Biochemist: A histidine on a target loop, ringed by antibody residues, marks this site on a small secreted protein from Diaporthe.

The target sequence is: MKPTSTVLTAALGAASVAQAVTNTTFGFGHGVANYTDGHADNALWVNGEDACDYIYLGVFLETMCDFRGGWFEAPDGSWYQFTGCGTGIGNFCLHNEDHTLISCPTWSRYPHVGDGCSNEHGDYFVDRYFIF

The starting antibody Fv is: VH: EVQLVESGGGLVQPGGSLRLSCAASEFTVDDYPLSWVRQAPGKGLEWVSVIEIGGSTYYADSVKGRFTISRDSSKNTLYLQMNSLRAEDTAVYYCARAKKLGSLAYWGQGTLVTVSS VL: DIQMTQPPSPLFASVGDRVTITCRASQSVSKLLAWYQQKPGKAPKLLIYKASSLDSGVPSRFSGSGSETEFTLTISSLQPDDFATYYCQQLYSFPYTFGQGTKVEIK

Computed backbone of the complex, before any changes:
């Protein structure tokens, strides 16, 4: 396939097969707050969006592949799975809902990529470690 | 078409061991999550184990520490090593492959394991 | 562990009936729920993934709905081929537990 960009723009031949394409790359890192007793959230967000609104992937001390089987739903409704955690060196890679490989992590550190974040428990910030 | 064929079932005494095999065709065993699911005679389905893409393994509490899921890419085969077998492990054992979101769309025919003295 | 509860078996129905089978999770499983059909002596067959999406080749009389803790499989007009046992499975958190099954039998 393909990329598909336009499910609704045209019925090319009416019978054309089109796939929705997410335009997503993701930042991954940690949400860090005083109120977590030193623990950090595993945090994922769509690049270009506010990292303060990250998707929670479990606590820092656990592998994220164990959290919900590594599955998450992106804001556009697409589902992805992280797999391969725990074999060292960031072997965790992102697969789509068909289990097809999308990307593996690229190291890209950006401290405080989310800064001045707050929720009902207090203030926090977000550090990025990888891009997907 | 995707096919999965289990083998290795049989009669074994309590405390014994058995290794089940699941030969896969039309896909590579490394590329999809692969699961074992069992069904005791007259009972419902029970999830036993999965090996995820990348090699992480997970087990039901009832088999943890006794059963080991693995795969061999050179033989394109999934395995379940079952040790310290108990009467309650008596079941038909299915291997299954995920298709969408971990859902099990492809199943083998099952192989019967009977644990009896 | 997340417990998946289905109504007691059997569920009696006639050809042509609208049949509804429920599945309740002990805690939220989001939409990560699958439905399977099984006939005696056969492996299970996937019907529904992601709570409401039909697997390829599954007749359109089958549908699924629900999210979080309450899920429903519906057969809009029961056919002779649909007398079977139906299982839900959550795929949200290890261990990926099944419901105990609901057998649909002829009335």
């Amino acid at each position: 396939m393909k990329p598909t960009s336009t499910v609704l723009t045209a019925a090319l031949g009416a019978a054309s097969v089109a796939q929705a394409v997410t335009n997503t790359t993701f930042g991954f890192g940690h949400g860090v707050a005083n109120y977590t007793d030193g623990h950090a959230d595993n945090a994922l967000w769509v690049n270009g969006e506010d990292a303060c609104d990250y998707i929670y992937l479990g606590v820092f001390l656990e592998t994220m592949c164990d959290f919900r089987g590594g599955w998450f739903e992106a804001p556009d409704g697409s589902w992805y799975q992280f797999t391969g955690c725990g074999t060292g060196i960031g072997n965790f890679c992102l697969h789509n809902e068909d289990h097809t490989l999308i990307s593996c992590p690229t190291w890209s550190r950006y401290p405080h990529v989310g800064d001045g974040c707050s929720n009902e428990h207090g203030d926090y910030f977000v550090d990025r470690y990888f891009i997907f | 078409e995707v096919q999965l064929v289990e083998s290795g079932g049989g009669l074994v005494q309590p405390g014994g061991s058995l290794r089940l095999s699941c030969a896969a065709s039309e896909f590579t065993v490394d590329d999809y999550p692969l699961s074992w699911v069992r069904q005791a005679p007259g009972k419902g389905l029970e999830w036993v184990s999965v090996i995820e893409i990348g090699g992480s393994t997970y087990y039901a509490d009832s088999v943890k520490g006794r059963f080991t899921i693995s795969r061999d890419s050179s033989k394109n085969t999934l395995y379940l090593q079952m040790n310290s077998l108990r009467a309650e492990d008596t079941a038909v054992y299915y291997c299954a492959r995920a298709k969408k979101l971990g859902s099990l769309a492809y199943w083998g025919q099952g192989t019967l394991v009977t644990v009896s003295s | 562990d997340i417990q998946m509860t289905q109504p007691p078996s059997p569920l009696f129905a006639s050809v042509g009936d609208r049949v509804t089978i429920t599945c309740r999770a002990s805690q939220s499983v989001s939409k990560l729920l699958a439905w399977y059909q099984q006939k005696p002596g056969k492996a299970p067959k996937l019907l529904i993934y992601k709570a409401s999406s039909l697997d390829s080749g599954v007749p359109s009389r089958f549908s699924g709905s629900g999210s979080e803790t309450e899920f429903t499989l519906t057969i809009s007009s029961l056919q002779p081929d649909d007398f079977a046992t139906y299982y839900c499975q959550q795929l949200y958190s290890f261990p990926y537990t099944f419901g105990q099954g609901t057998k649909v039998e002829i009335k």

How should I read the results?

Structural biologist: Every structure is generated by a model, and every binding effect is predicted from those interfaces rather than measured. Binder residues carry HC or LC, for heavy or light chain; the others, like that histidine, His99, are the target's. Numbering is sequential along each chain. The parent is the best design so far.

Biochemist: Take LC S30V/Y92Q. LC Ser30 grazes Trp79, while LC Tyr92 lies against Arg68 and hydrogen-bonds to it. Would this mutant lose grip?

Structural biologist: Yes, its predicted grip loosens, so the parent stays. No reliable pose emerges. Losing the ring against Arg68 may matter, but the two substitutions cannot be separated.

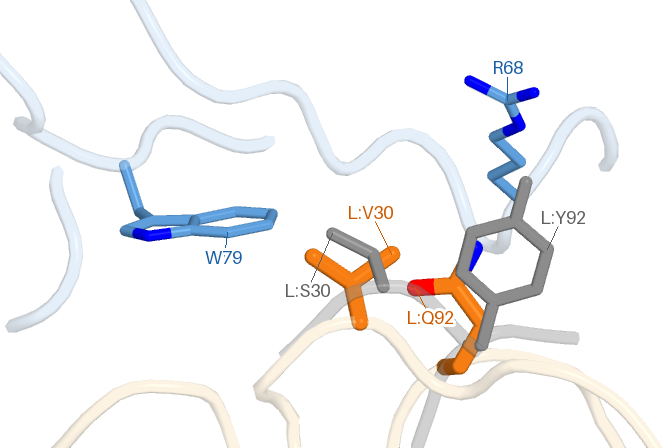
LC S30V/Y92Q, with old side chains gray, new ones orange, and target residues Arg68 and Trp79 blue. Throughout, dashed lines are the polar contacts of just the one model drawn; the text goes by what most predictions agree on, which may be fewer bonds.

Biochemist: HC Ser56 brushes Gly84 and Cys85, and LC Phe94 rests on Gly69. With HC S56N/LC F94W, would the complex be more or less stable?

Structural biologist: More stable in the prediction, and this becomes the parent. HC Asn56 hydrogen-bonds to the backbone of Gly84 and Cys85, while LC Trp94 only skims Asp66. The longer amide reaching the backbone plausibly helps, though it is not tested alone.

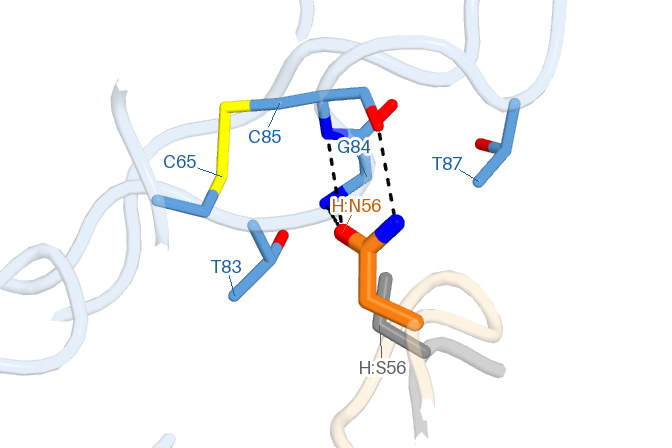
HC S56N with target Cys65, Thr83, Gly84, Cys85 and Thr87.

Biochemist: HC Asp31 grazes His99, HC Tyr32 now grazes Asp98 and His99, and HC Tyr58 hydrogen-bonds to Asp66. Could HC D31E/Y32G/Y58W cost some grip?

Structural biologist: Yes, the modelled grip loosens. HC Glu31 stays peripheral, HC Gly32 has no lasting contact, and HC Trp58 merely brushes Asp66. HC Asn56 also loses its bond to Cys85. The missing hydrogen bonds may explain it, though no single substitution can be blamed.

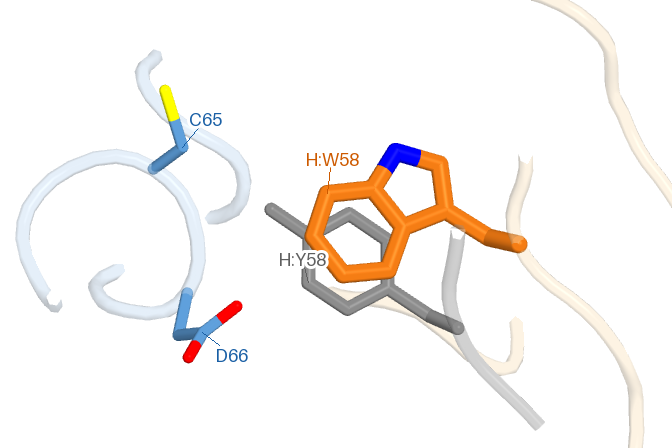
HC Y58W with target Cys65 and Asp66.

Biochemist: HC D31L alone replaces that aspartate at the edge of His99. Would it lose grip?

Structural biologist: No, the predicted grip stays about the same, and the parent is kept. Leucine touches His99 just as lightly, although HC Lys100 stops resting against Asp98. This position probably contributes little.

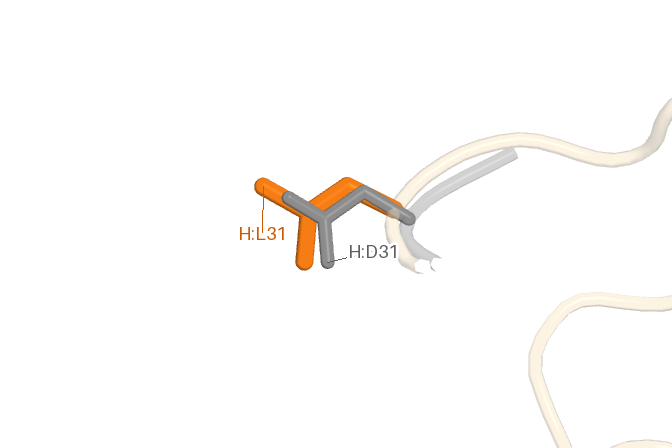
HC D31L, with no target residue close enough to draw.

Biochemist: HC Lys100 lies against Asp98 in a salt bridge, LC Asp55 has no steady contact, and LC Tyr96 skims Gly69. Would HC K100Y/LC D55A/LC Y96R make the complex more or less stable?

Structural biologist: About equally stable, as computed, so none is kept. HC Tyr100 still leans on Asp98 without the charge pair, LC Ala55 stays out of contact, and LC Arg96 brushes Gly69, Trp71 and Gln81. Either the salt bridge is dispensable or the other changes offset its loss.

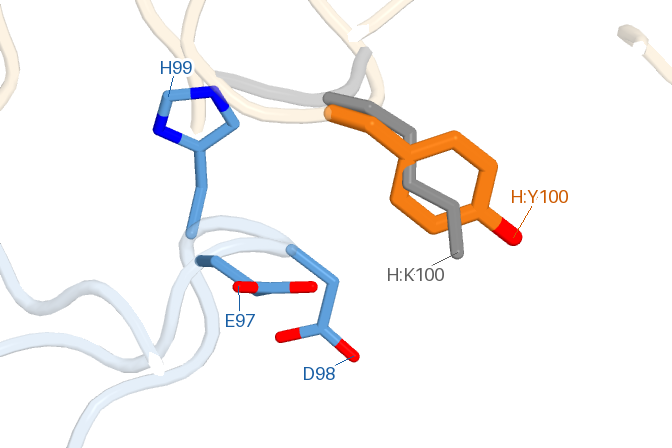
HC K100Y with target Glu97, Asp98 and His99.

Biochemist: HC Glu52 hydrogen-bonds to Gln81. Could HC E52L cost some grip?

Structural biologist: Yes, the grip is predicted to loosen. Leucine finds no steady partner, and a backbone hydrogen bond gained between HC Ile53 and Thr83 does not compensate. The Gln81 amide apparently favors a polar neighbor.

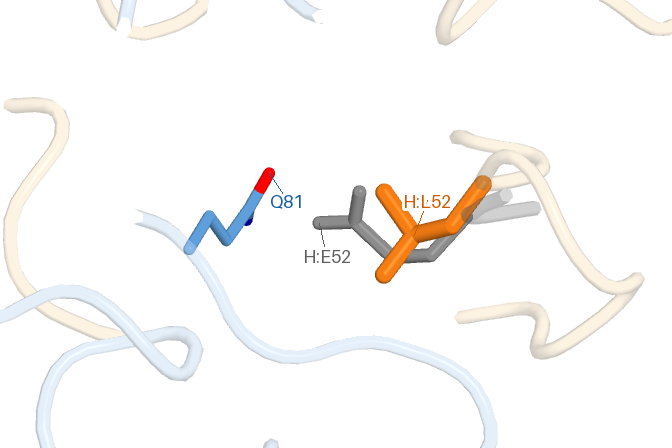
HC E52L with target Gln81.

Biochemist: LC Y96F removes the hydroxyl from the tyrosine skimming Gly69. Would that mutant lose grip?

Structural biologist: No, the expected grip is about unchanged, and the parent stands. LC Phe96 makes no lasting contact, while LC Tyr92 gains a backbone-to-backbone hydrogen bond with Gly69. The hydroxyl seems unimportant here.

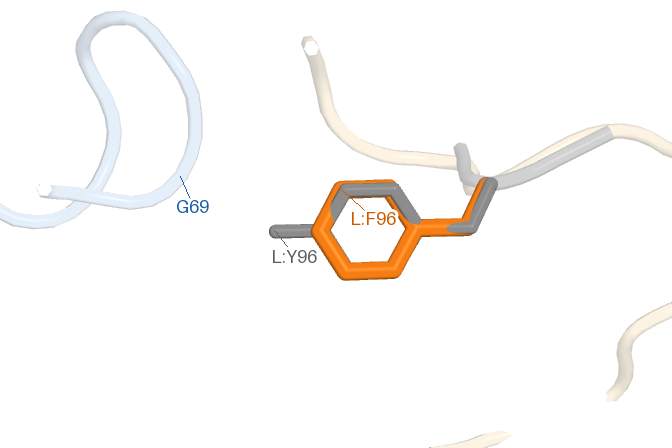
LC Y96F with target Gly69.

Biochemist: LC Leu32 nestles against Trp71 and Trp79. With LC L32D, is the complex more or less stable?

Structural biologist: Less stable, by prediction. LC Asp32 trades those contacts for a salt bridge with Arg68, and LC Lys50 settles against Trp79, losing its own bridge to Glu97. The tryptophans probably prefer nonpolar cover, which the new charge pair cannot replace.

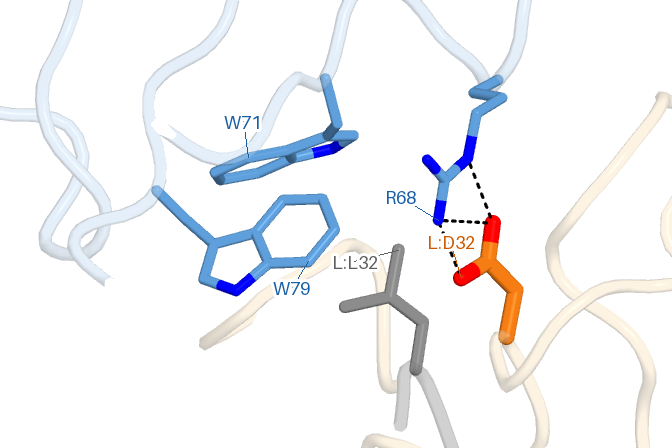
LC L32D with target Arg68, Trp71 and Trp79.

Biochemist: HC Tyr32 grazes Asp98 and His99, HC Pro33 presses on His99, and LC Leu91 brushes Trp71. Could HC Y32N/HC P33K/LC L91V cost some grip?

Structural biologist: Yes, the computed grip loosens greatly, with no trustworthy pose to inspect. Replacing compact proline with long, charged lysine may disrupt the seat for His99, but the other substitutions could contribute.

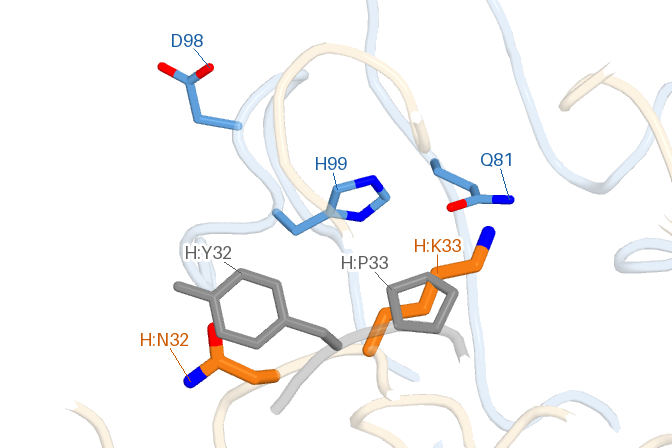
HC Y32N/P33K with target Gln81, Asp98 and His99.

Biochemist: The parent's LC Trp94 only skims Asp66. Would LC W94Y lose grip?

Structural biologist: No, its predicted grip tightens, and it becomes the parent. LC Tyr94 rests on Gly69, as the original phenylalanine does. A single ring probably fits against the glycine's backbone better than the bulkier indole.

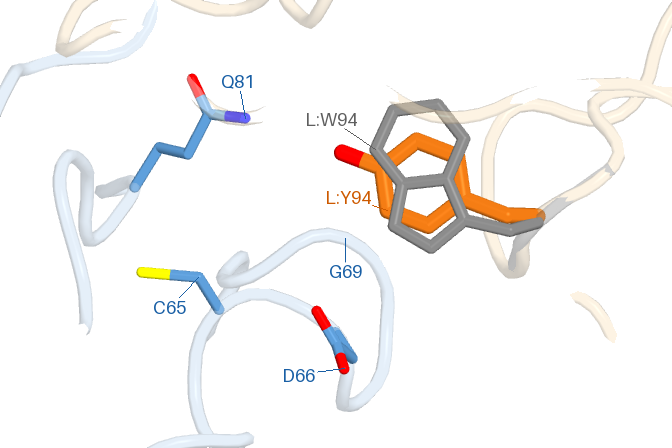
LC W94Y with target Cys65, Asp66, Gly69 and Gln81.

Biochemist: HC E52L/K100N replaces the glutamate bonded to Gln81 and the lysine paired with Asp98. Is the complex more or less stable?

Structural biologist: Far less stable in the model, and no dependable pose results. HC E52L is already unfavorable in the previous parent. Removing a second polar contact may compound that, though the asparagine's own effect is unknown.

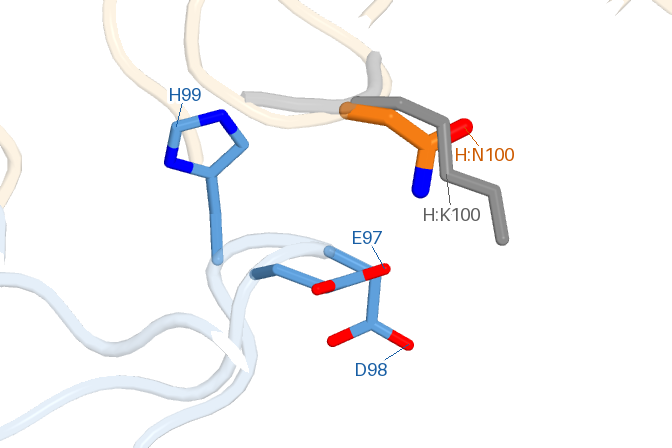
HC K100N with target Glu97, Asp98 and His99.

Biochemist: HC Leu101 lies against Trp71, Trp79 and Glu97, bonding backbone to backbone with Glu97. The HC Gly102 backbone hydrogen-bonds to His99, and LC Tyr92 leans on and bonds to Arg68. Could HC L101M/HC G102S/LC Y92W cost some grip?

Structural biologist: No, the modelled grip tightens, and all three enter the parent. HC Met101 keeps leucine's contacts and adds a backbone hydrogen bond to His99, while HC Ser102 bonds to Trp71 instead. LC Trp92 lies against Arg68 without the hydrogen bond. The backbones of HC Gly54 and HC Lys99 gain bonds to Asn91 and His99, respectively, although HC Ala98 loses its packing against His99. The richer bonding network may explain the gain, but the credit belongs to the set.

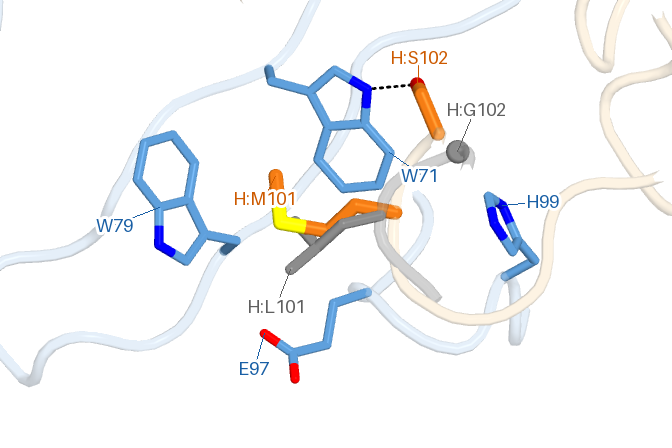
HC L101M/G102S with target Trp71, Trp79, Glu97 and His99.

Biochemist: HC Ile53 sits against Thr83, His95 and His99. Would HC I53P lose grip?

Structural biologist: Yes, its predicted grip loosens sharply, and its pose is uncertain. Proline lacks isoleucine's reach and constrains the backbone, so it may sacrifice that packing and distort the loop.

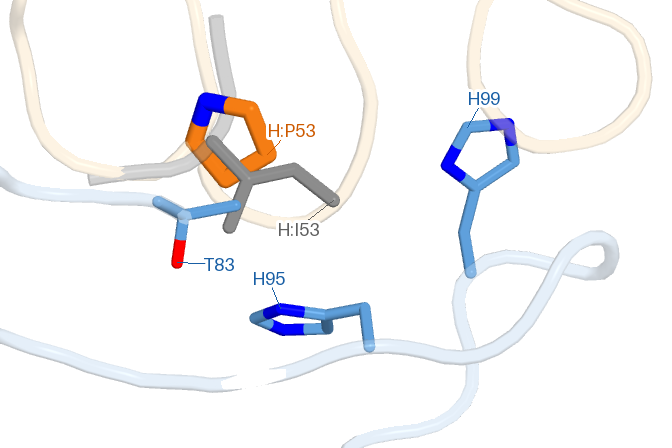
HC I53P laid onto the parent's pose, with target Thr83, His95 and His99.

Biochemist: In this parent, HC Tyr32 rests on His99, LC Leu32 on Trp79, and LC Tyr94 on Gly69. Would HC Y32W/LC L32F/LC Y94L make the complex more or less stable?

Structural biologist: Far less stable, as predicted. HC Trp32 and LC Phe32 keep the same partners, while LC Leu94 only grazes Asp66 and Gly69. Losing that ring may contribute, but the contacts do not explain so large a drop.

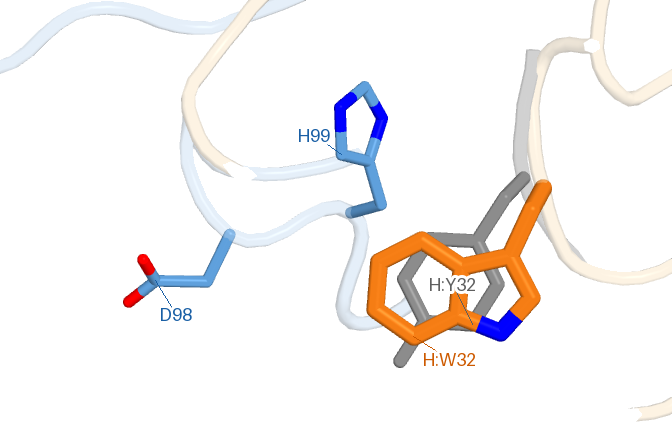
HC Y32W with target Asp98 and His99.

Biochemist: Which design comes out best overall?

Structural biologist: The one carrying HC S56N/L101M/G102S and LC Y92W/F94Y. It is predicted to bind far better than the start, with moderate confidence in its modelled interface.

Its sequence is: VH: EVQLVESGGGLVQPGGSLRLSCAASEFTVDDYPLSWVRQAPGKGLEWVSVIEIGGNTYYADSVKGRFTISRDSSKNTLYLQMNSLRAEDTAVYYCARAKKMSSLAYWGQGTLVTVSS VL: DIQMTQPPSPLFASVGDRVTITCRASQSVSKLLAWYQQKPGKAPKLLIYKASSLDSGVPSRFSGSGSETEFTLTISSLQPDDFATYYCQQLWSYPYTFGQGTKVEIK

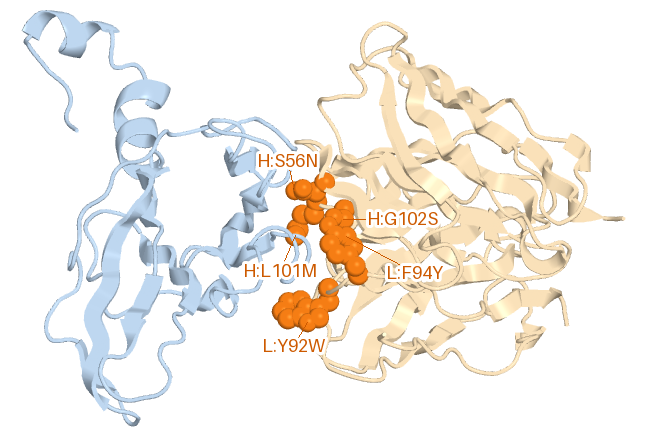
The whole final complex, with the target pale blue, the binder pale orange, and side chains that differ from the start as orange spheres.

Biochemist: So what does this target want from a binder?

Structural biologist: The predictions favor enclosing His99 with HC Tyr32, HC Pro33 and HC Ile53, supported by backbone hydrogen bonds from the third heavy-chain binding loop. Over Trp71 and Trp79 they favor nonpolar side chains, HC Met101 and LC Leu32, with the small, polar HC Ser102 alongside. Aromatic rings suit LC position 92, against Arg68, and LC position 94, against Gly69, where tyrosine does better than tryptophan.

Around that packing, they favor polar partners: HC Glu52 for Gln81, HC Asn56 for the Cys85 backbone, and HC Tyr58 for Asp66. LC Lys50 and HC Lys100 pair with Glu97 and Asp98, though the latter bridge may be replaceable. HC position 31 and LC position 96 look tolerant.

The clearest things to avoid are proline at HC position 53, leucine at HC position 52 and aspartate at LC position 32, each predicted to weaken binding on its own. Replacing HC Tyr32 also looks risky, although that evidence comes only from combined substitutions.